The target was a type II toxin-antitoxin system RelE/ParE family toxin from Alphaproteobacteria.

Target sequence: MRLRWTPHARADLFRLADFLNEGEPGTGDALLHAMTPVTEQLLAHPRIGPAIGGARIRKWPIAGTPGIFLYMVRDDEILLLRLVPNRSDWQSLL

Starting minibinder sequence: MVVIRMSNPELLERVRQIGESYARRLRVRATARRDGTELVIEFPDGAPPIRLVSDDIAAALAVVYRAIDEARARR

In silico complex, binder last:
């Protein structure tokens, strides 16, 4: 099982980290620190996030941060589609 | 010292910038330089090198944060 970042998901990560650090310095670092444990969690339990929409896309909150991964599970990979704030209208991005 | 090779130079530049910002916030002296697909972060205390060859952004960030946290702890 492999984990892959779409270009949008990478951009989302950096955008949210920058936004958080602008509001309060250091809070974006918490998001960036969380990337290892949350991606390890998804690799260990790919279907841990409940399915949404057409049942292909799953969501999973990034513990200790305001971020939510939107992802899908394919045969041999986890595909990270978006990283969105938990208080956003992320359903409109689907 | 940290040496990271990542095939996407734009992504590696973001990793370099994140490392510089984190080191500055923790008041850790570090020199971060990128040349194409290679990022080198150096610390004045000459800690043993950490090498990573990976396209995984989470792995790259983990190495950078660990190295800076360890450098802070050595002060």
């Amino acid at each position: 099982m492999r984990l892959r970042w779409t270009p949008h998901a990478r951009a989302d990560l950096f955008r949210l980290a920058d936004f958080l650090n602008e509001g309060e310095p250091g809070t974006g670092d918490a998001l960036l620190h969380a990337m290892t444990p949350v991606t390890e969690q998804l690799l260990a339990h790919p279907r841990i996030g409940p399915a949404i929409g057409g049942a292909r896309i799953r969501k999973w909150p990034i513990a200790g941060t305001p971020g939510i991964f939107l992802y899908m599970v394919r045969d041999d990979e986890i595909l990270l589609l978006r990283l969105v704030p938990n208080r956003s209208d992320w359903q409109s991005l689907l | 010292m940290v040496v990271i090779r990542m095939s996407n130079p734009e992504l590696l530049e973001r990793v370099r910038q994140i490392g510089e910002s984190y080191a500055r916030r923790l008041r850790v002296r570090a020199t971060a330089r990128r040349d194409g697909t290679e990022l080198v972060i150096e610390f004045p205390d000459g800690a043993p090198p950490i090498r990573l060859v990976s396209d995984d952004i989470a792995a790259a960030l983990a190495v950078v944060y660990r190295a800076i946290d360890e450098a802070r702890a050595r002060r």

Every structure and binding outcome described here came from computation rather than experiment.

The double mutant I18A and Y65F was predicted to bind the target better than the starting design, and it became the parent sequence. In the binder's first helix, Ile18 had rested against target Phe14 and Leu32, whereas alanine only grazed Leu32. In the second helix, Phe65 kept the tyrosine's packing against target Leu32 and His33 but gave up its contact with Asp29, including a hydrogen bond. This mutant alone could not show which substitution was responsible.

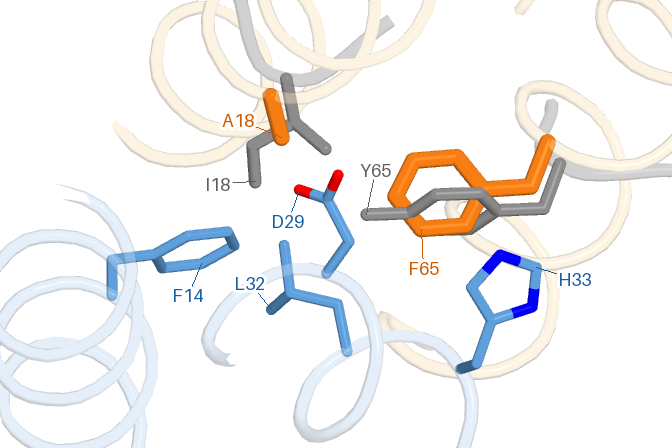
Y65F and I18A beside target Phe14, Asp29, Leu32 and His33, with old side chains in gray, new ones in orange and target residues in blue. Throughout, dashed lines are the polar contacts of just the one model drawn; only those that persist from model to model count as bonds in the text.

With L11K installed, the design was modelled as a far inferior binder, and the parent sequence was kept. Leu11, in the binder's first helix, had lain against target Arg10 and Phe14, and the lysine mutant could not be placed reliably on the target. A long, positively charged side chain was probably a poor neighbor for the arginine.

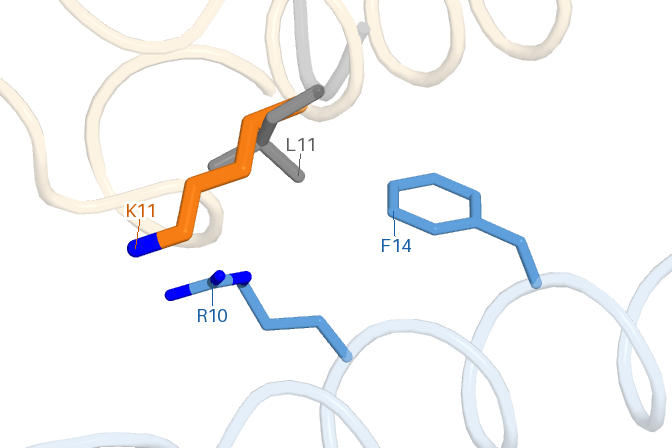
L11K laid onto the parent's pose, with target Arg10 and Phe14.

Predicted binding dropped sharply with the reversion F65Y, which was not retained. Either ring packed against target Leu32 and His33, but in the mutant, binder Tyr22 lost contact with target Asp29, and the backbone of binder Ala58 lost its hydrogen bond to target Thr36. Since Ala18 was still present, the comparison suggested that Y65F had driven the earlier gain.

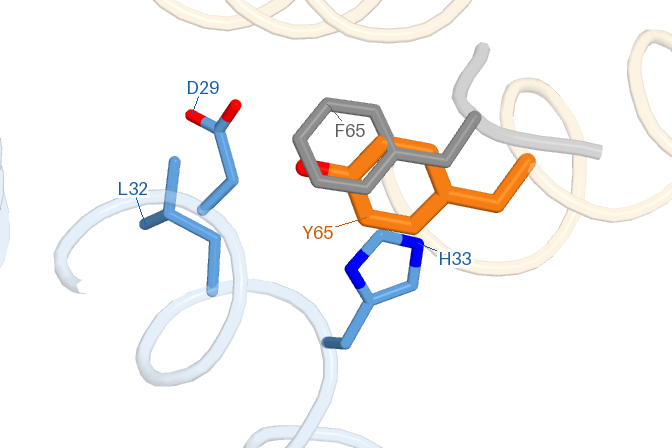
F65Y with target Asp29, Leu32 and His33.

The binder carrying D69P fell far short of the parent sequence in computed binding. Asp69, in the binder's second helix, had only brushed target His33, yet the mutant had no dependable bound arrangement. Proline lacks the backbone amide hydrogen that a helix uses, so it may have distorted the helix carrying binder Leu61 and Phe65.

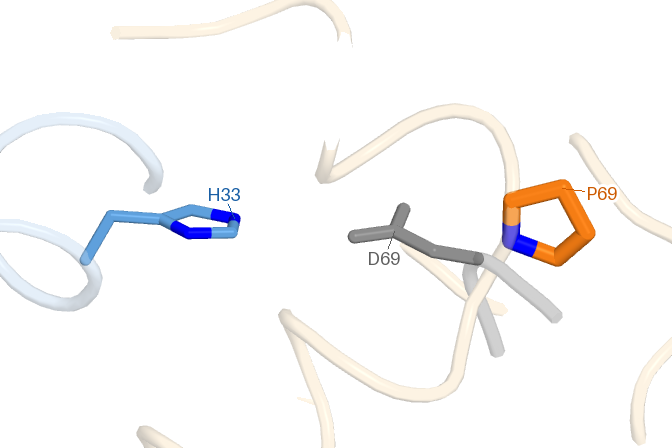
D69P superimposed on the parent's pose, near target His33.

The L11S mutant was predicted to bind far better, and it became the parent sequence. Serine only skimmed target Arg10 and Phe14, where leucine had packed, but contacts appeared elsewhere: binder Asp56 hydrogen-bonded to target Trp5, and binder Ala58 and Leu61 met target Thr39 and Met35, respectively. The smaller side chain may have let the binder settle differently. The Tyr22 contact and Ala58 hydrogen bond that the binder had lost with F65Y disappeared here too, so neither seemed essential.

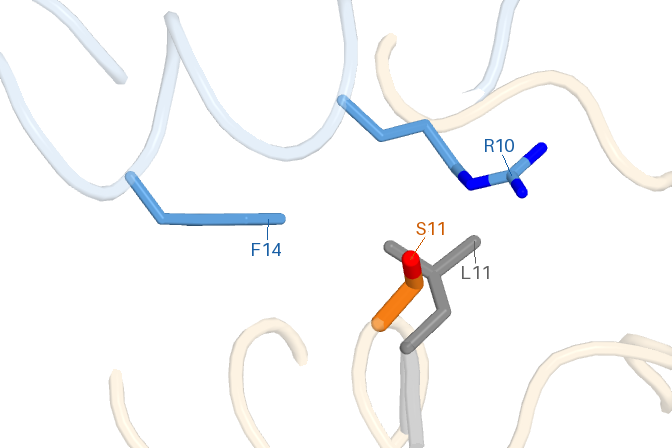
L11S beside target Arg10 and Phe14.

With F65Y installed in this new parent sequence, the model gave a roughly equivalent binder, and Phe65 stayed. Both rings again lay against target Leu32 and His33. The cost of the hydroxyl thus appeared to depend on the rest of the binder, perhaps because the contacts it had disturbed earlier were already absent with Ser11.

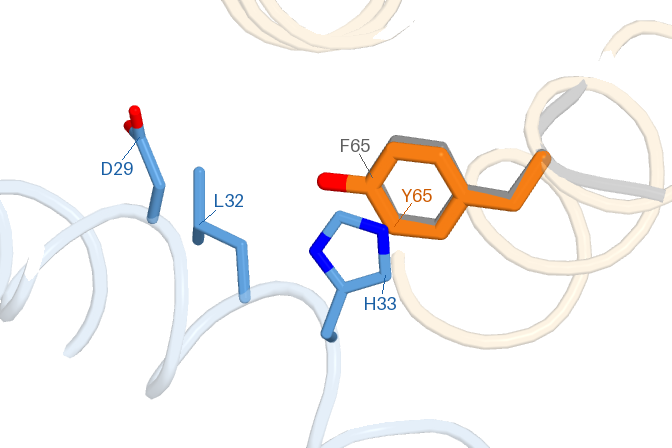
F65Y in the Ser11 binder, with target Asp29, Leu32 and His33.

Computed binding rose with N8D, and the substitution was carried forward. Asn8, in a binder loop, had made only glancing contact with target Arg10, whereas aspartate formed a salt bridge with it. The two side chains are nearly the same size, so the gain most likely came from placing a negative charge beside the arginine without adding bulk.

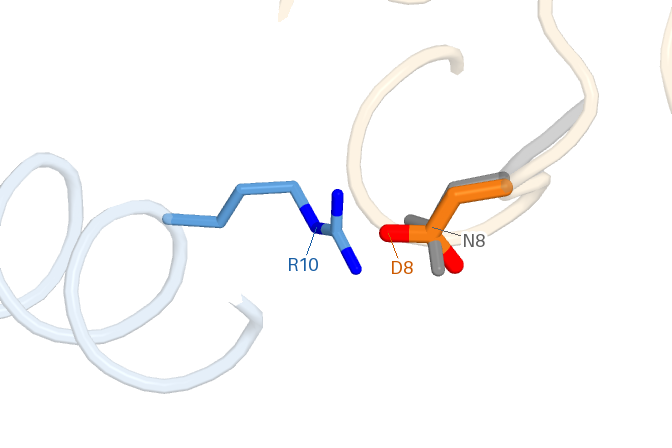
N8D next to target Arg10.

The D56I mutant greatly underperformed the parent sequence in predicted binding. Asp56, in the loop leading into the binder's second helix, had hydrogen-bonded to target Trp5, and no trustworthy complex emerged with isoleucine. Its branched hydrocarbon side chain cannot make that bond, which suggested that this spot needed a polar partner despite the tryptophan's largely nonpolar ring.

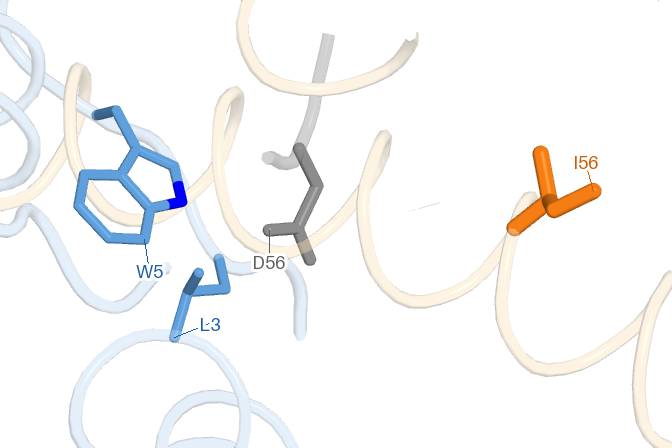
D56I laid onto the parent's pose, with target Leu3 and Trp5.

The A18V mutant was expected to bind about as well as the parent sequence, which kept its alanine. Valine packed against target Leu32, which alanine had scarcely reached. There seemed to be room for a slightly larger nonpolar group on this part of the first helix, but filling it brought no clear benefit.

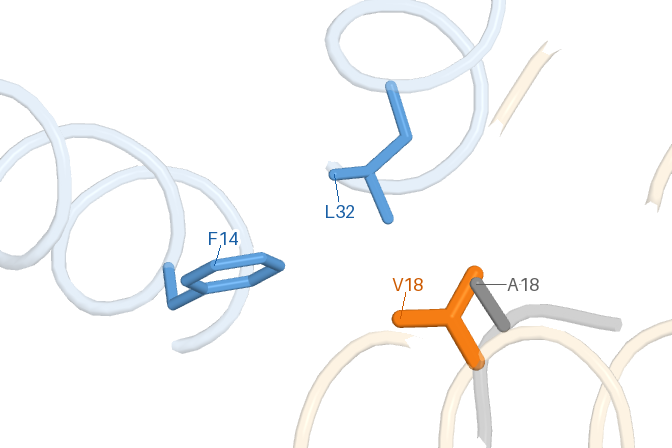
A18V with target Phe14 and Leu32.

With S11E and Y22R installed together, the prediction was for a much poorer binder. In the parent's first helix, Ser11 had lightly touched target Arg10 and Phe14, and Tyr22 had leaned on target His33. The mutant's position on the target was uncertain. Glutamate may have been too long despite a charge complementary to Arg10, or the loss of the tyrosine ring may have mattered, but the effects could not be separated.

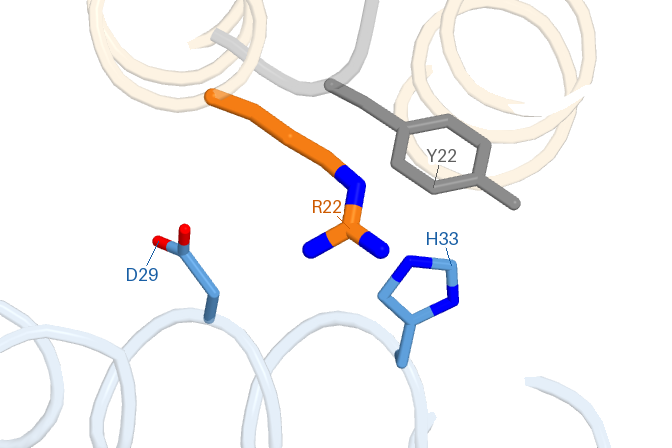
Y22R with target Asp29 and His33.

Modelled binding stayed about level with E42R, and the substitution was not adopted. Position 42 lay in the binder's third strand, where neither glutamate nor arginine made a lasting contact with the target. That probably explained why even a charge reversal made so little difference.

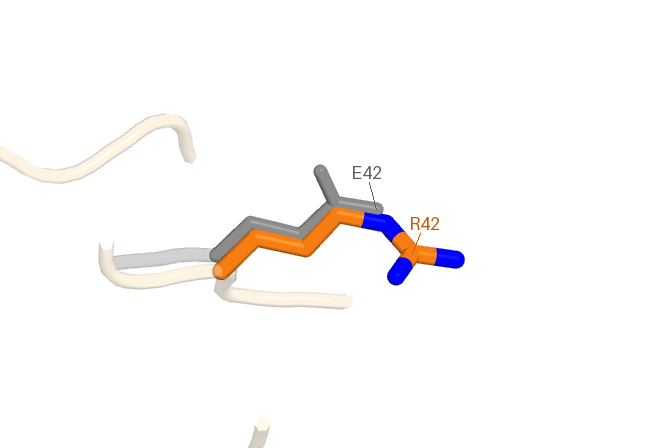
E42R, with no target residue near enough to be drawn.

The binder carrying S11T roughly matched the parent sequence in predicted binding, and Ser11 remained. Threonine packed against target Arg10, which serine had only grazed, and binder Ile57 gained a contact with target Leu13. One extra methyl group apparently fitted, although the added contacts gave no evident advantage.

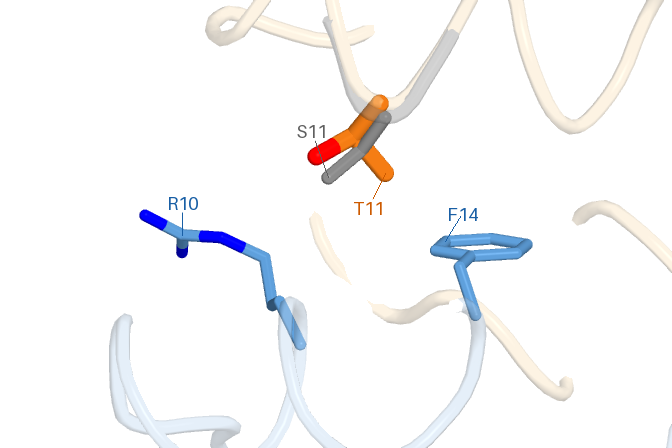
S11T beside target Arg10 and Phe14.

The S11Q mutant was computed to bind far worse than the parent sequence. Serine had sat lightly against target Arg10 and Phe14, but with glutamine the model found no convincing placement for the binder. Glutamine is polar and uncharged, like serine and threonine, so its greater length was the likelier problem.

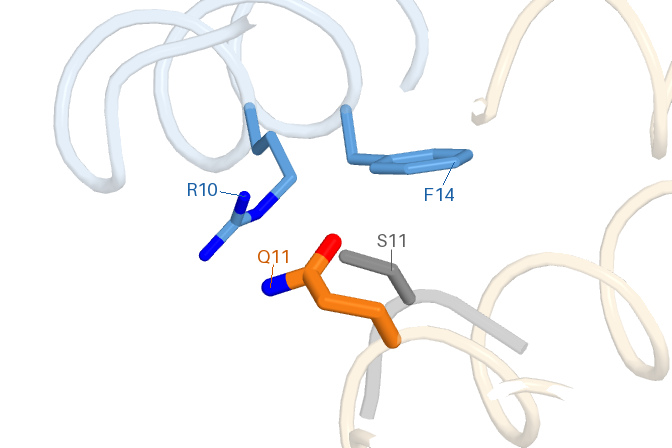
S11Q with target Arg10 and Phe14.

With R25L installed, the design was predicted to be an inferior binder. Arg25, in the binder's first helix, had only just reached target His33 in the parent sequence, and leucine made no consistent contact with the target. So small a change in contacts did not readily explain the decline.

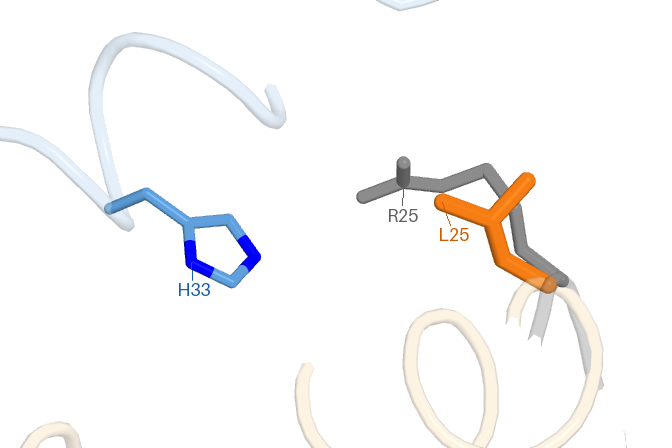
R25L near target His33.

Given R25Q and F65N together, expected binding fell steeply. Binder Gln25 lost the arginine's faint contact with target His33. Binder Asn65 hydrogen-bonded to that histidine but gave up the ring's packing against it and target Leu32, while binder Ile57 picked up target Leu13. Losing the aromatic surface was a plausible cause, though replacing Arg25 had already been costly by itself and might have contributed here.

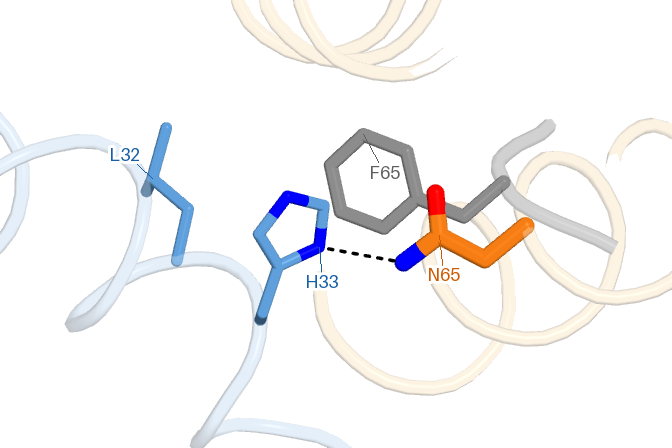
F65N with target Leu32 and His33.

The binder carrying F65T alone trailed the parent sequence by a wide margin in modelled binding. Phenylalanine had covered target Leu32 and His33, and the threonine mutant could not be positioned with confidence. Threonine was probably too short to span those residues, and its branching close to the backbone also makes it less suited to a helix.

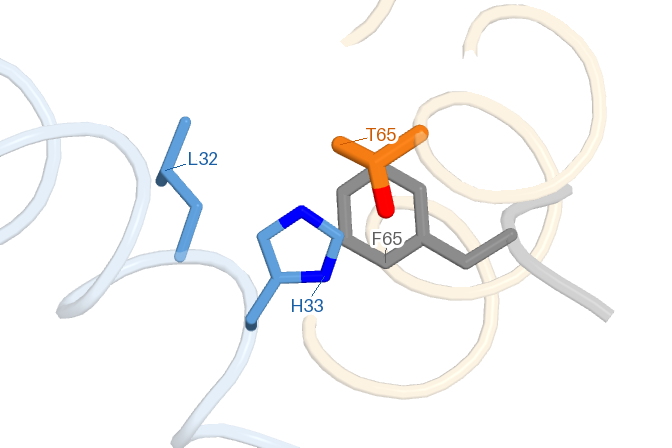
F65T beside target Leu32 and His33.

The S11Y mutant was predicted to bind much more weakly than the parent sequence. Tyrosine packed against target Arg10 and Phe14 more fully than serine had, but the salt bridge from binder Asp8 to Arg10 was lost. The large ring may have crowded the arginine, trading a useful charge pair for less useful packing.

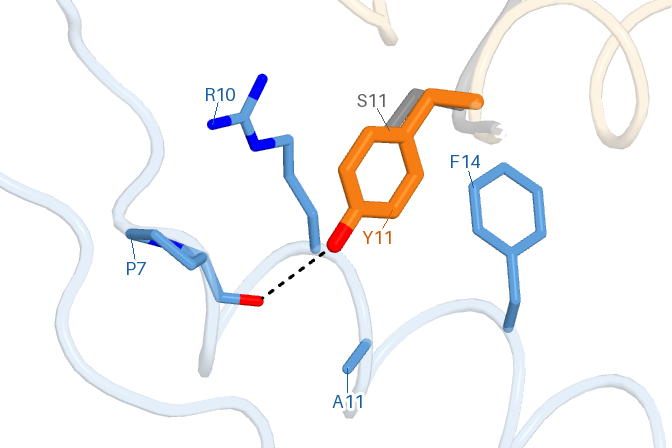
S11Y among target Pro7, Arg10, Ala11 and Phe14.

With D8Y and S11F installed, the computed result was a far weaker binder. Binder Tyr8 merely brushed target Arg10 in place of the salt bridge, and binder Phe11 lay against that arginine. Elsewhere, binder Arg5 gained contacts with target Pro7 and His8, and binder Met6 formed a hydrogen bond between its backbone and that of Pro7. These additions did not compensate. Both the lost charge and the added bulk were plausible causes, but their shares could not be assigned.

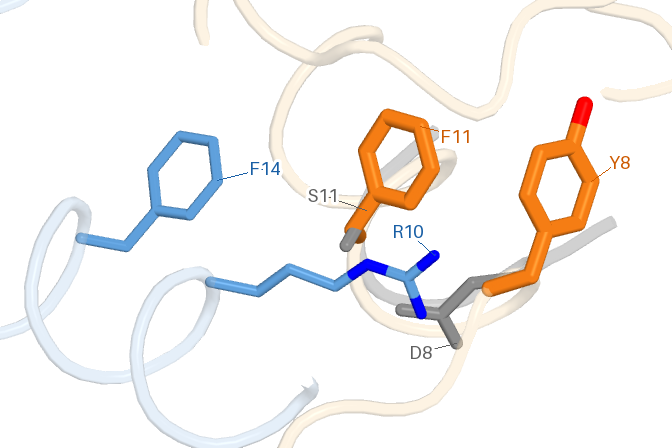
S11F and D8Y with target Arg10 and Phe14.

The best design overall carried N8D, L11S, I18A and Y65F. It was predicted to bind far better than the starting design, and its interface was modelled with confidence.

Final sequence: MVVIRMSDPESLERVRQAGESYARRLRVRATARRDGTELVIEFPDGAPPIRLVSDDIAAALAVVFRAIDEARARR

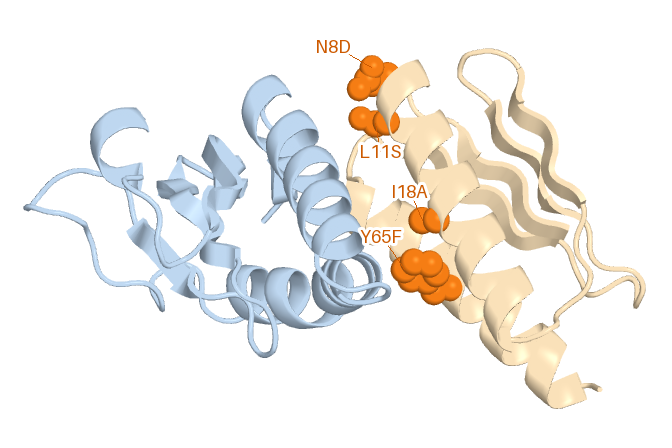
The whole final complex, with the target in pale blue, the binder in pale orange and the side chains that differ from the start as orange spheres.

Taken together, the predictions favored a nonpolar face on the binder's second helix. Ile57 lay against target Trp5, Arg10 and Phe14, Ala58 against target Met35 and Thr39, Leu61 against target Leu32 and Met35, and Ala62 against target Thr36, although none of these binder positions was varied. Binder position 65 did best with an aromatic ring over target Leu32 and His33. Phenylalanine was the safer choice, since tyrosine equalled it in one background and fell far behind in another.

Around that face, the predictions favored aspartate at binder position 8 for a salt bridge to target Arg10, and at position 56 for a hydrogen bond to target Trp5. In the binder's first helix, Arg14 rested on target Phe14 and paired with target Asp18, and Tyr22 met target His33, though neither was tested alone. Position 11 called for a small side chain, serine or threonine, while position 18 accepted alanine or valine and position 25 preferred arginine to leucine. The changes to avoid in the binder, by these predictions, were long or bulky side chains at 11, isoleucine in place of the hydrogen-bonding aspartate at 56, small polar side chains at 65, and proline within the helix at 69.